# Shaping a Minibinder for a Bacillus SCP2 Domain

How does a small protein grip a surface that is both oily and charged? The SCP2 sterol-binding domain-containing protein from Bacillus presents a largely helical site where leucines and isoleucines lie among arginines, lysines and glutamates. Covering nonpolar groups releases water favorably, while burying a charge costs energy unless it finds a partner.

The target sequence is: MKELLEQFASAVLREKHLRPILPSTPIYVCFQLDYELVFIKISTDGCEIFAKSQGRTDVWIKGDCETLQFIITGKERIRKLESENRIRLTGKLKDILLAEALFYLSEKRLSA

The starting design, a 76-residue minibinder with two helices joined by a loop, is: SALVEAGIRVVEVAEEQAQDELELLREVEEAEAEGIPVELDYEVNEEEAKEFVRETKRKVKPFIEEVRAEEAAANQ

Predicted structure:
């Protein structure tokens, strides 16, 4: 999970078309697999990955390993997986949609 | 250009996201009208979905215009 989040963080820095939608007020996304938590802070300054809560979590995503990997690599939309009951999802809609867009758009279609 | 197309895709994805949220809201409203309770882990909000699209377009449109201008200048 952490390795895939590092790849996402690199994609955000590399892909100029994602920069306009990066949030100026950072958002924190938590991915939960069983009892394991990983946090990613997303902002205009890029991304930072943490093993512990930084006191704020805007989007919380709980699912199995395969499903979380689909989200992080941009293969599936977060809201689609939630509608299929494959994940539990908590957060404000605006933060959820922004996280979904960033992860989904980070998949370059494997990609040129 | 590939970069312009990537910027357009950002807006297209936001529009798809918002349309899916509005469609879910209609399904929730239909279920509630039939007396079927609907329980979601997060709140579906029509205005917030529309605002997300407006904000995305506002942020991406200048980026696309800048890329097109740079490409036009480079092709002179």
């Amino acid at each position: 999970m952490k390795e895939l989040l590092e790849q996402f963080a690199s994609a955000v820095l590399r892909e100029k078309h994602l920069r306009p939608i990066l949030p100026s007020t950072p958002i924190y996304v938590c991915f939960q697999l069983d009892y394991e938590l990983v946090f990613i802070k997303i902002s205009t300054d890029g991304c930072e990955i943490f093993a512990k809560s930084q006191g704020r979590t805007d989007v919380w995503i709980k699912g199995d390993c395969e499903t979380l990997q689909f989200i992080i690599t941009g293969k599936e939309r977060i809201r689609k997986l939630e509608s299929e009951n494959r994940i539990r999802l908590t957060g404000k809609l605006k933060d959820i949609l922004l996280a979904e867009a960033l992860f989904y758009l980070s998949e370059k279609r494997l990609s040129a | 250009s590939a970069l312009v197309e990537a910027g357009i895709r950002v807006v297209e994805v936001a529009e798809e996201q918002a349309q899916d949220e509005l469609e879910l809201l209609r399904e929730v409203e239909e279920a509630e009208a039939e007396g079927i309770p609907v329980e979601l882990d997060y709140e579906v909000n029509e205005e917030e979905a529309k605002e997300f699209v407006r904000e995305t377009k506002r942020k991406v449109k200048p980026f696309i215009e800048e890329v097109r201008a740079e490409e036009a200048a480079a092709n002179q």

All structures and changes in binding described here are computed predictions, not measurements. Each mutant is made from the working design, the best so far, and compared with it.

## 1. F52L

What does F52L do in the binder's second helix? Predicted affinity is lower, so the working design stays. The phenylalanine rests against target L97 and L98, whereas leucine reaches only L97. Both are nonpolar, which suggests that the ring's size and shape matter here.

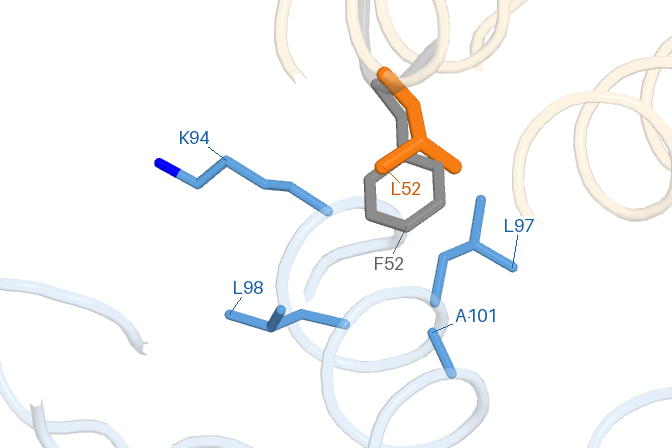
F52L with target K94, L97, L98 and A101, showing the old side chain in gray, the new one in orange and target residues in blue. Only one of the repeated predictions is pictured each time, with dashes for its possible hydrogen bonds; a bond that most other predictions lack is treated as absent in the text.

## 2. V44I

Does V44I, in the binder's loop, make a difference? The modelled interaction is about the same, and the mutation is not kept. Neither residue holds a steady contact with the target, so the extra carbon apparently has nothing there to cover.

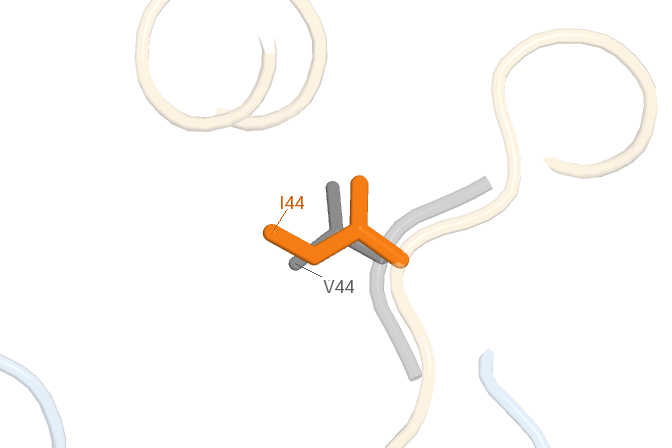
V44I, with no target residue near enough to draw.

## 3. Y42M and F63I

What follows from pairing Y42M in the loop with F63I in the second helix? This mutant is a far poorer predicted binder and is set aside. Binder Y42 hydrogen-bonds to target R79 and nestles among R79, E82, L89, L93 and I96. Binder F63 lies against target K16, H17 and P20.

The mutant cannot be placed reliably on the target, so its contacts are unknown. Losing both rings plausibly removes anchors from separate parts of the interface, but the effect cannot be assigned to either alone.

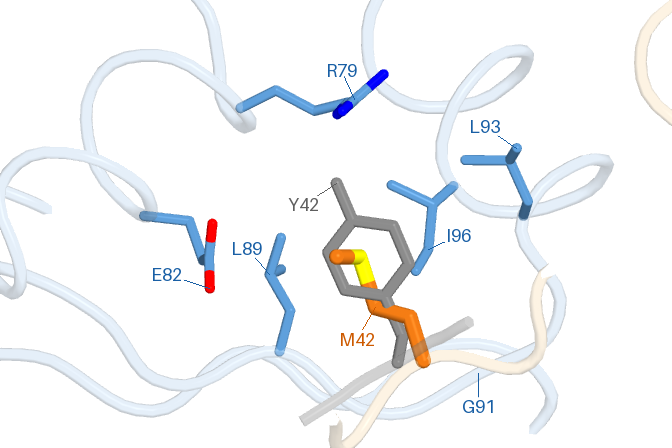
Y42M with target R79, E82, L89, G91, L93 and I96.

## 4. E48V

How does the second helix take E48V? Predicted affinity hardly moves, and E48 stays. Valine preserves the glutamate's contact with target L93 and K94 but gives up its hydrogen bond to the K94 backbone. That bond may be worth little, or nonpolar contact may compensate for it.

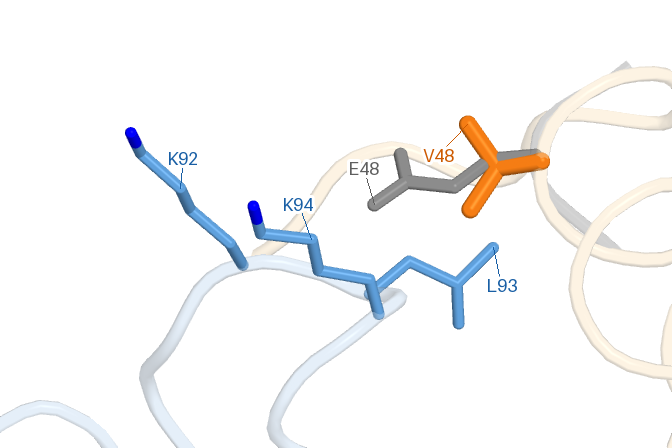
E48V beside target K92, L93 and K94.

## 5. E32R and E43K

What if two charges are reversed, with E32R in the first helix and E43K in the loop? The pair is expected to enhance affinity, and both mutations enter the working design. Binder position 32 has no lasting target contact before or after. E43 grazes target L93, while K43 has no steady partner.

Meanwhile, binder D41 loses its salt bridge to target R88, and binder Y42 its hydrogen bond to target R79. The contacts do not explain the gain, and neither mutation can be credited separately.

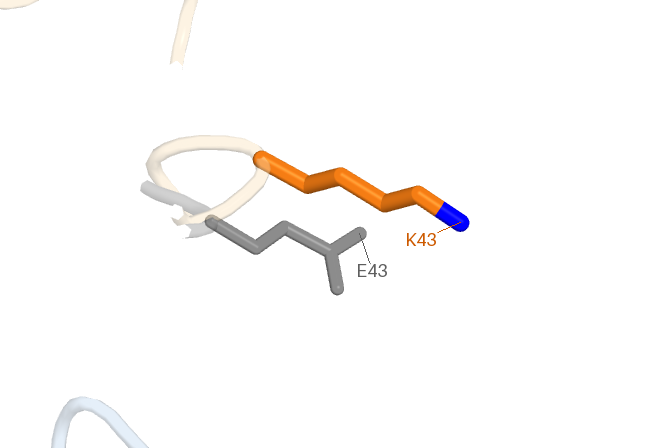
E43K, with no target residue close enough to show.

## 6. Q19R

Does adding a positive charge through Q19R matter? The mutant is neither a better nor a poorer predicted binder, and it is left behind. Glutamine and arginine alike lack a steady target contact at this first-helix position, which fits the result.

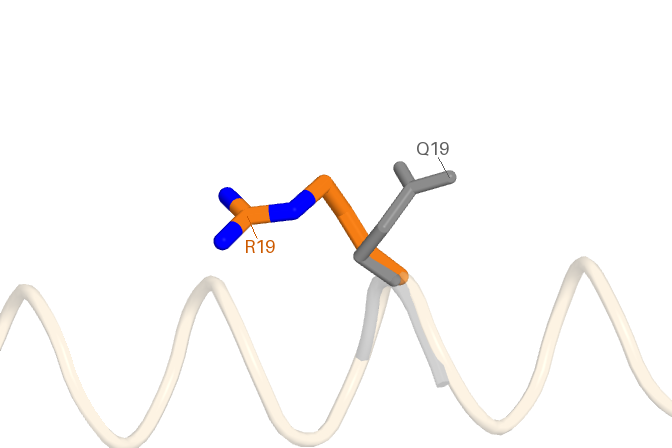
Q19R, with no target residue within drawing range.

## 7. F52I

How does F52I fare in the second helix? The modelled interaction gets weaker, so F52 remains. Where the ring covers target L97 and L98, isoleucine only skims K94 and L97. Binder Q17 also shifts from target E100 and A101 toward L97. As with leucine, a smaller aliphatic side chain seems unable to span this patch.

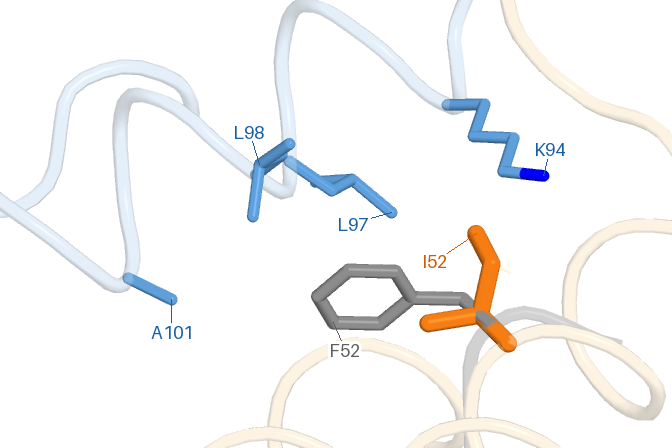
F52I with target K94, L97, L98 and A101.

## 8. A6E and Y42H

What comes of A6E in the first helix together with Y42H in the loop? Predicted affinity is about level, and neither is adopted. Binder E6 keeps alanine's contact with target H17 and adds a hydrogen bond to it, but approaches the like-charged target E15.

At binder position 42, tyrosine leans on target R79 in the working design, whereas histidine meets target I96. Another ring may be acceptable here, or gains and losses may cancel.

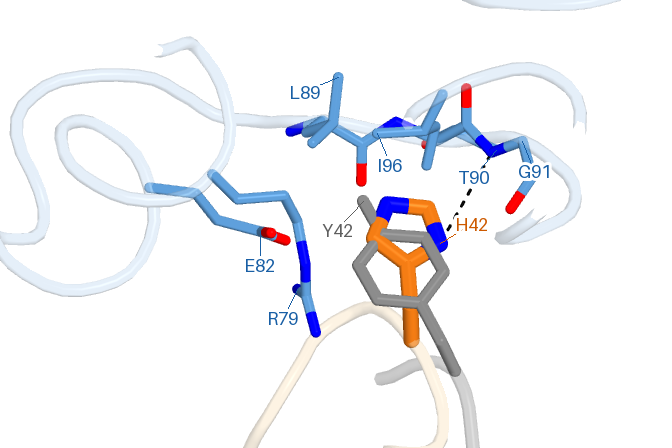
Y42H among target R79, E82, L89, T90, G91 and I96.

## 9. E16Q and Q17Y

What about the first-helix neighbors E16Q and Q17Y? Together they are expected to reduce affinity, and both are dropped. Binder Q17 hydrogen-bonds to target E100 and the backbone of L97. Tyrosine keeps contact with target E100 and A101 and reaches R77, but makes neither bond. E16Q removes a faint contact with target R77.

Losing glutamine's well-placed amide is a likely cause, although the paired mutations leave that unproven.

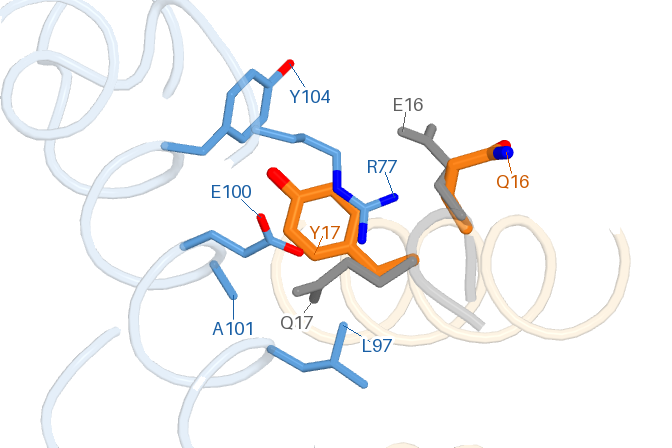
Q17Y and E16Q with target R77, L97, E100, A101 and Y104.

## 10. N45H

Does N45H in the loop change the picture? The modelled interaction is essentially as strong as before, and N45 is retained. Histidine settles against target L93, which asparagine only brushes. A closer contact need not raise predicted affinity.

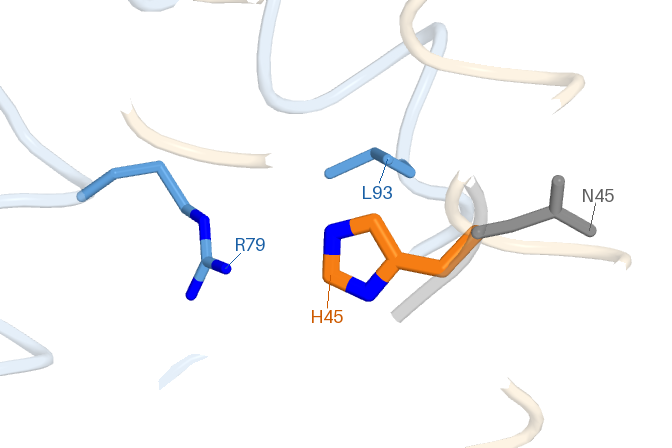
N45H near target R79 and L93.

## 11. A49N and F52E

Where do A49N and F52E, both in the second helix, lead? The mutant is expected to be a much weaker binder and is discarded. Binder N49 sits more firmly on target L93 than alanine does, but E52 leaves target L97 and L98 for K94.

A carboxylate is a poor cover for leucines, so F52E probably drives the loss. That agrees with the other replacements of F52, though A49N may contribute.

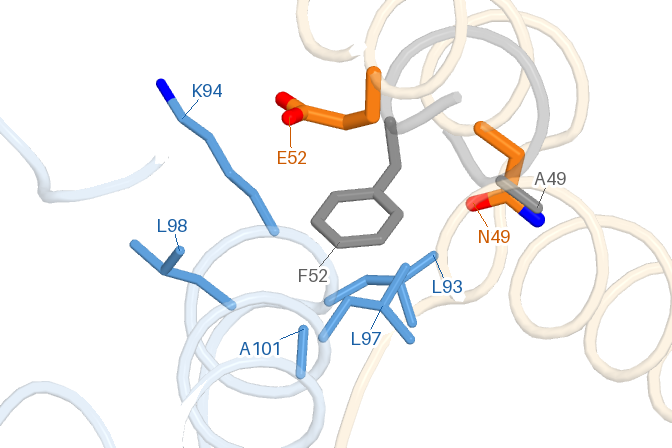
F52E and A49N with target L93, K94, L97, L98 and A101.

## 12. T56I and K59R

What happens with T56I and K59R, farther along the second helix? They are expected to leave affinity much as it is, and neither is carried forward. Isoleucine turns threonine's glancing contact with target I21 into a fuller one. Arginine, like lysine, lies against target P20, and adds a hydrogen bond to the backbone of target L22. The cost of immobilizing and dehydrating these groups may offset the added contact.

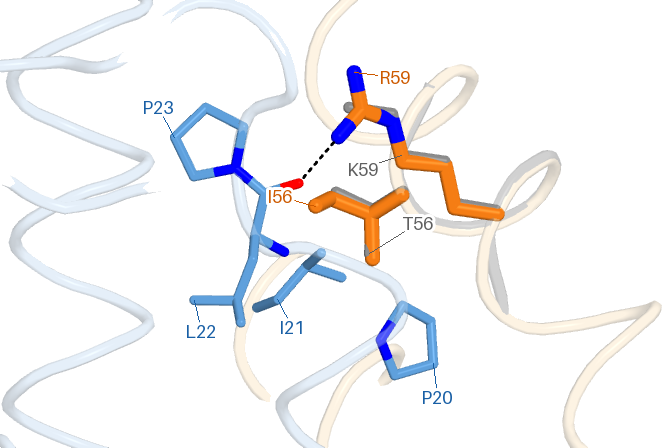
K59R and T56I with target P20, I21, L22 and P23.

## 13. R9W

How does the first helix respond to R9W? Predicted affinity is roughly unchanged, so R9 stays. Arginine makes only light contact with target Y104 and L105 in the working design, while tryptophan rests on target H17 and L105. The contacts do not reveal why this fuller fit brings no benefit.

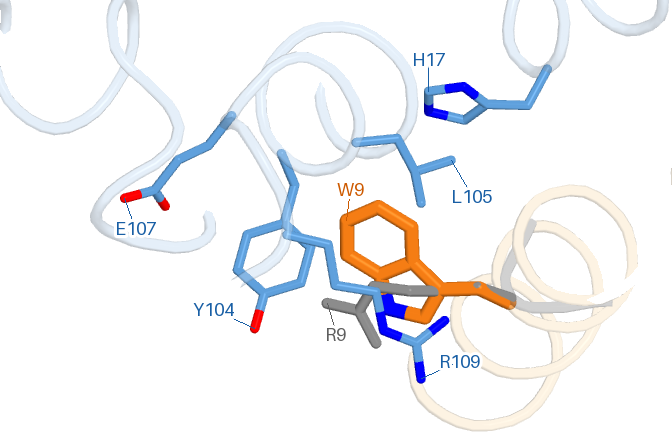
R9W with target H17, Y104, L105, E107 and R109.

## 14. E21M

What is the effect of E21M in the first helix? The modelled interaction gets stronger, and M21 joins the working design. Glutamate forms a salt bridge with target R79 while lying against target L93 and L97. Methionine gives up the bridge but touches all of these residues.

Its flexible, nonpolar chain probably suits the leucines and the arginine's hydrocarbon stem without burying a charge. Binder D20 now forms a salt bridge with target R79, which may make up for the lost pairing, and binder D41 gains contact with target T90.

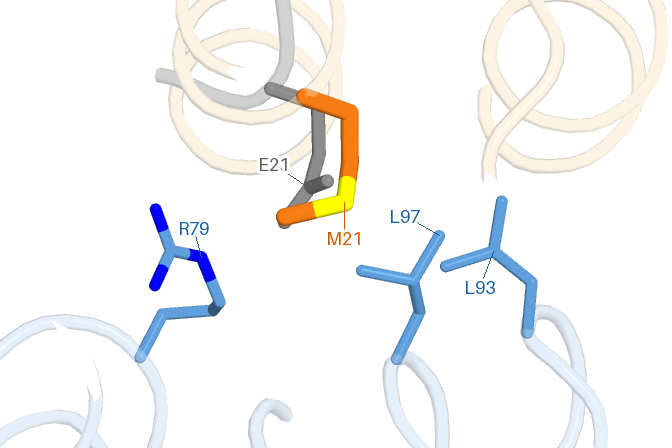
E21M with target R79, L93 and L97.

## 15. R9N

Does shortening a first-helix side chain with R9N matter? This is a comparable predicted binder, and the working design stands. Arginine's contact with target L105 fades to a light touch with asparagine. Since tryptophan also changes little, binder position 9 appears tolerant of size and charge.

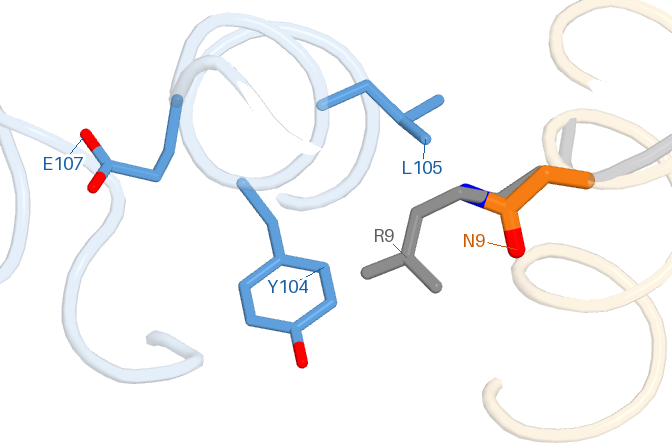
R9N beside target Y104, L105 and E107.

## 16. V44S

What does V44S do in the loop? Predicted affinity is lower, so V44 is kept. Serine actually engages target L93 more closely than valine does. Elsewhere, however, binder R9 loses contact with target L105, binder M21 with target L97, and binder D41 with target T90.

Because isoleucine is tolerated here, a branched nonpolar side chain may support the loop and thereby position other interface residues.

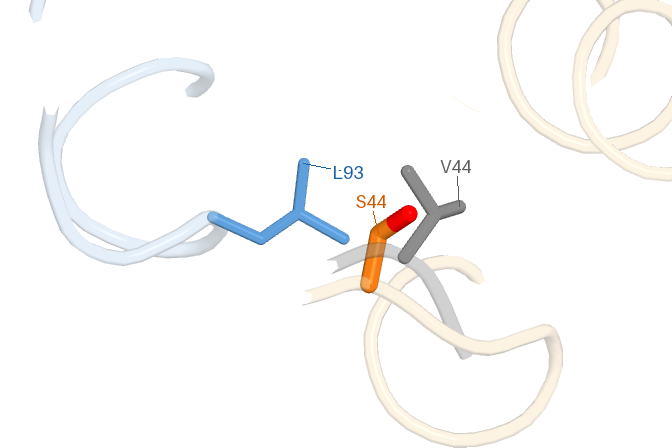
V44S next to target L93.

## What this target wants

The best design overall carries E21M, E32R and E43K, and it is expected to be a far stronger binder than the starting design. Its interface is predicted with confidence.

Its sequence is: SALVEAGIRVVEVAEEQAQDMLELLREVEEARAEGIPVELDYKVNEEEAKEFVRETKRKVKPFIEEVRAEEAAANQ

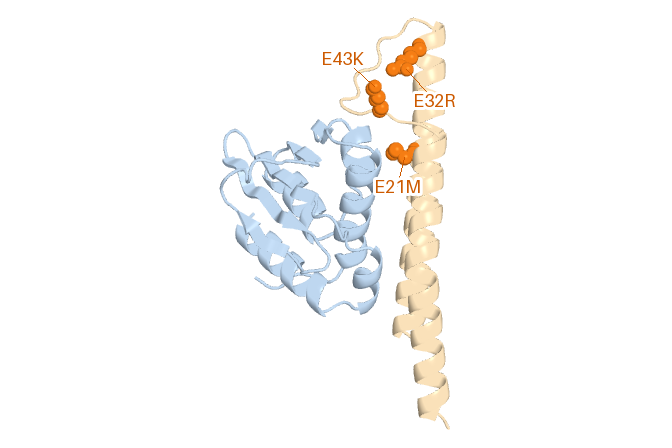
The whole final complex, with the target in pale blue, the binder in pale orange and side chains that differ from the start as orange spheres.

The predictions favor nonpolar cover for target L93, L97 and L98, with methionine at binder position 21 and phenylalanine at 52. They also favor keeping rings at binder positions 42 and 63, although the evidence comes from paired mutations. Binder V10 and V13, which no mutant alters, extend the nonpolar surface across target I21, Y104 and L105.

Around these residues, the modelled interface matches polar groups with partners. Binder Q17 hydrogen-bonds to target E100 and the L97 backbone, while binder E16, D20 and D41 pair with target R77, R79 and R88, respectively. Binder R32 and K43 are favored together, for reasons the contacts leave open.

The predictions argue against smaller aliphatic residues at binder position 52, and probably against an acid there or the loss of the amide at 17. They prefer valine or isoleucine to serine at 44. Extra contact at positions 9, 45, 56 and 59 brings no clear predicted gain, so matching chemistry to the target's leucine patch appears to matter more than simply touching more of its surface.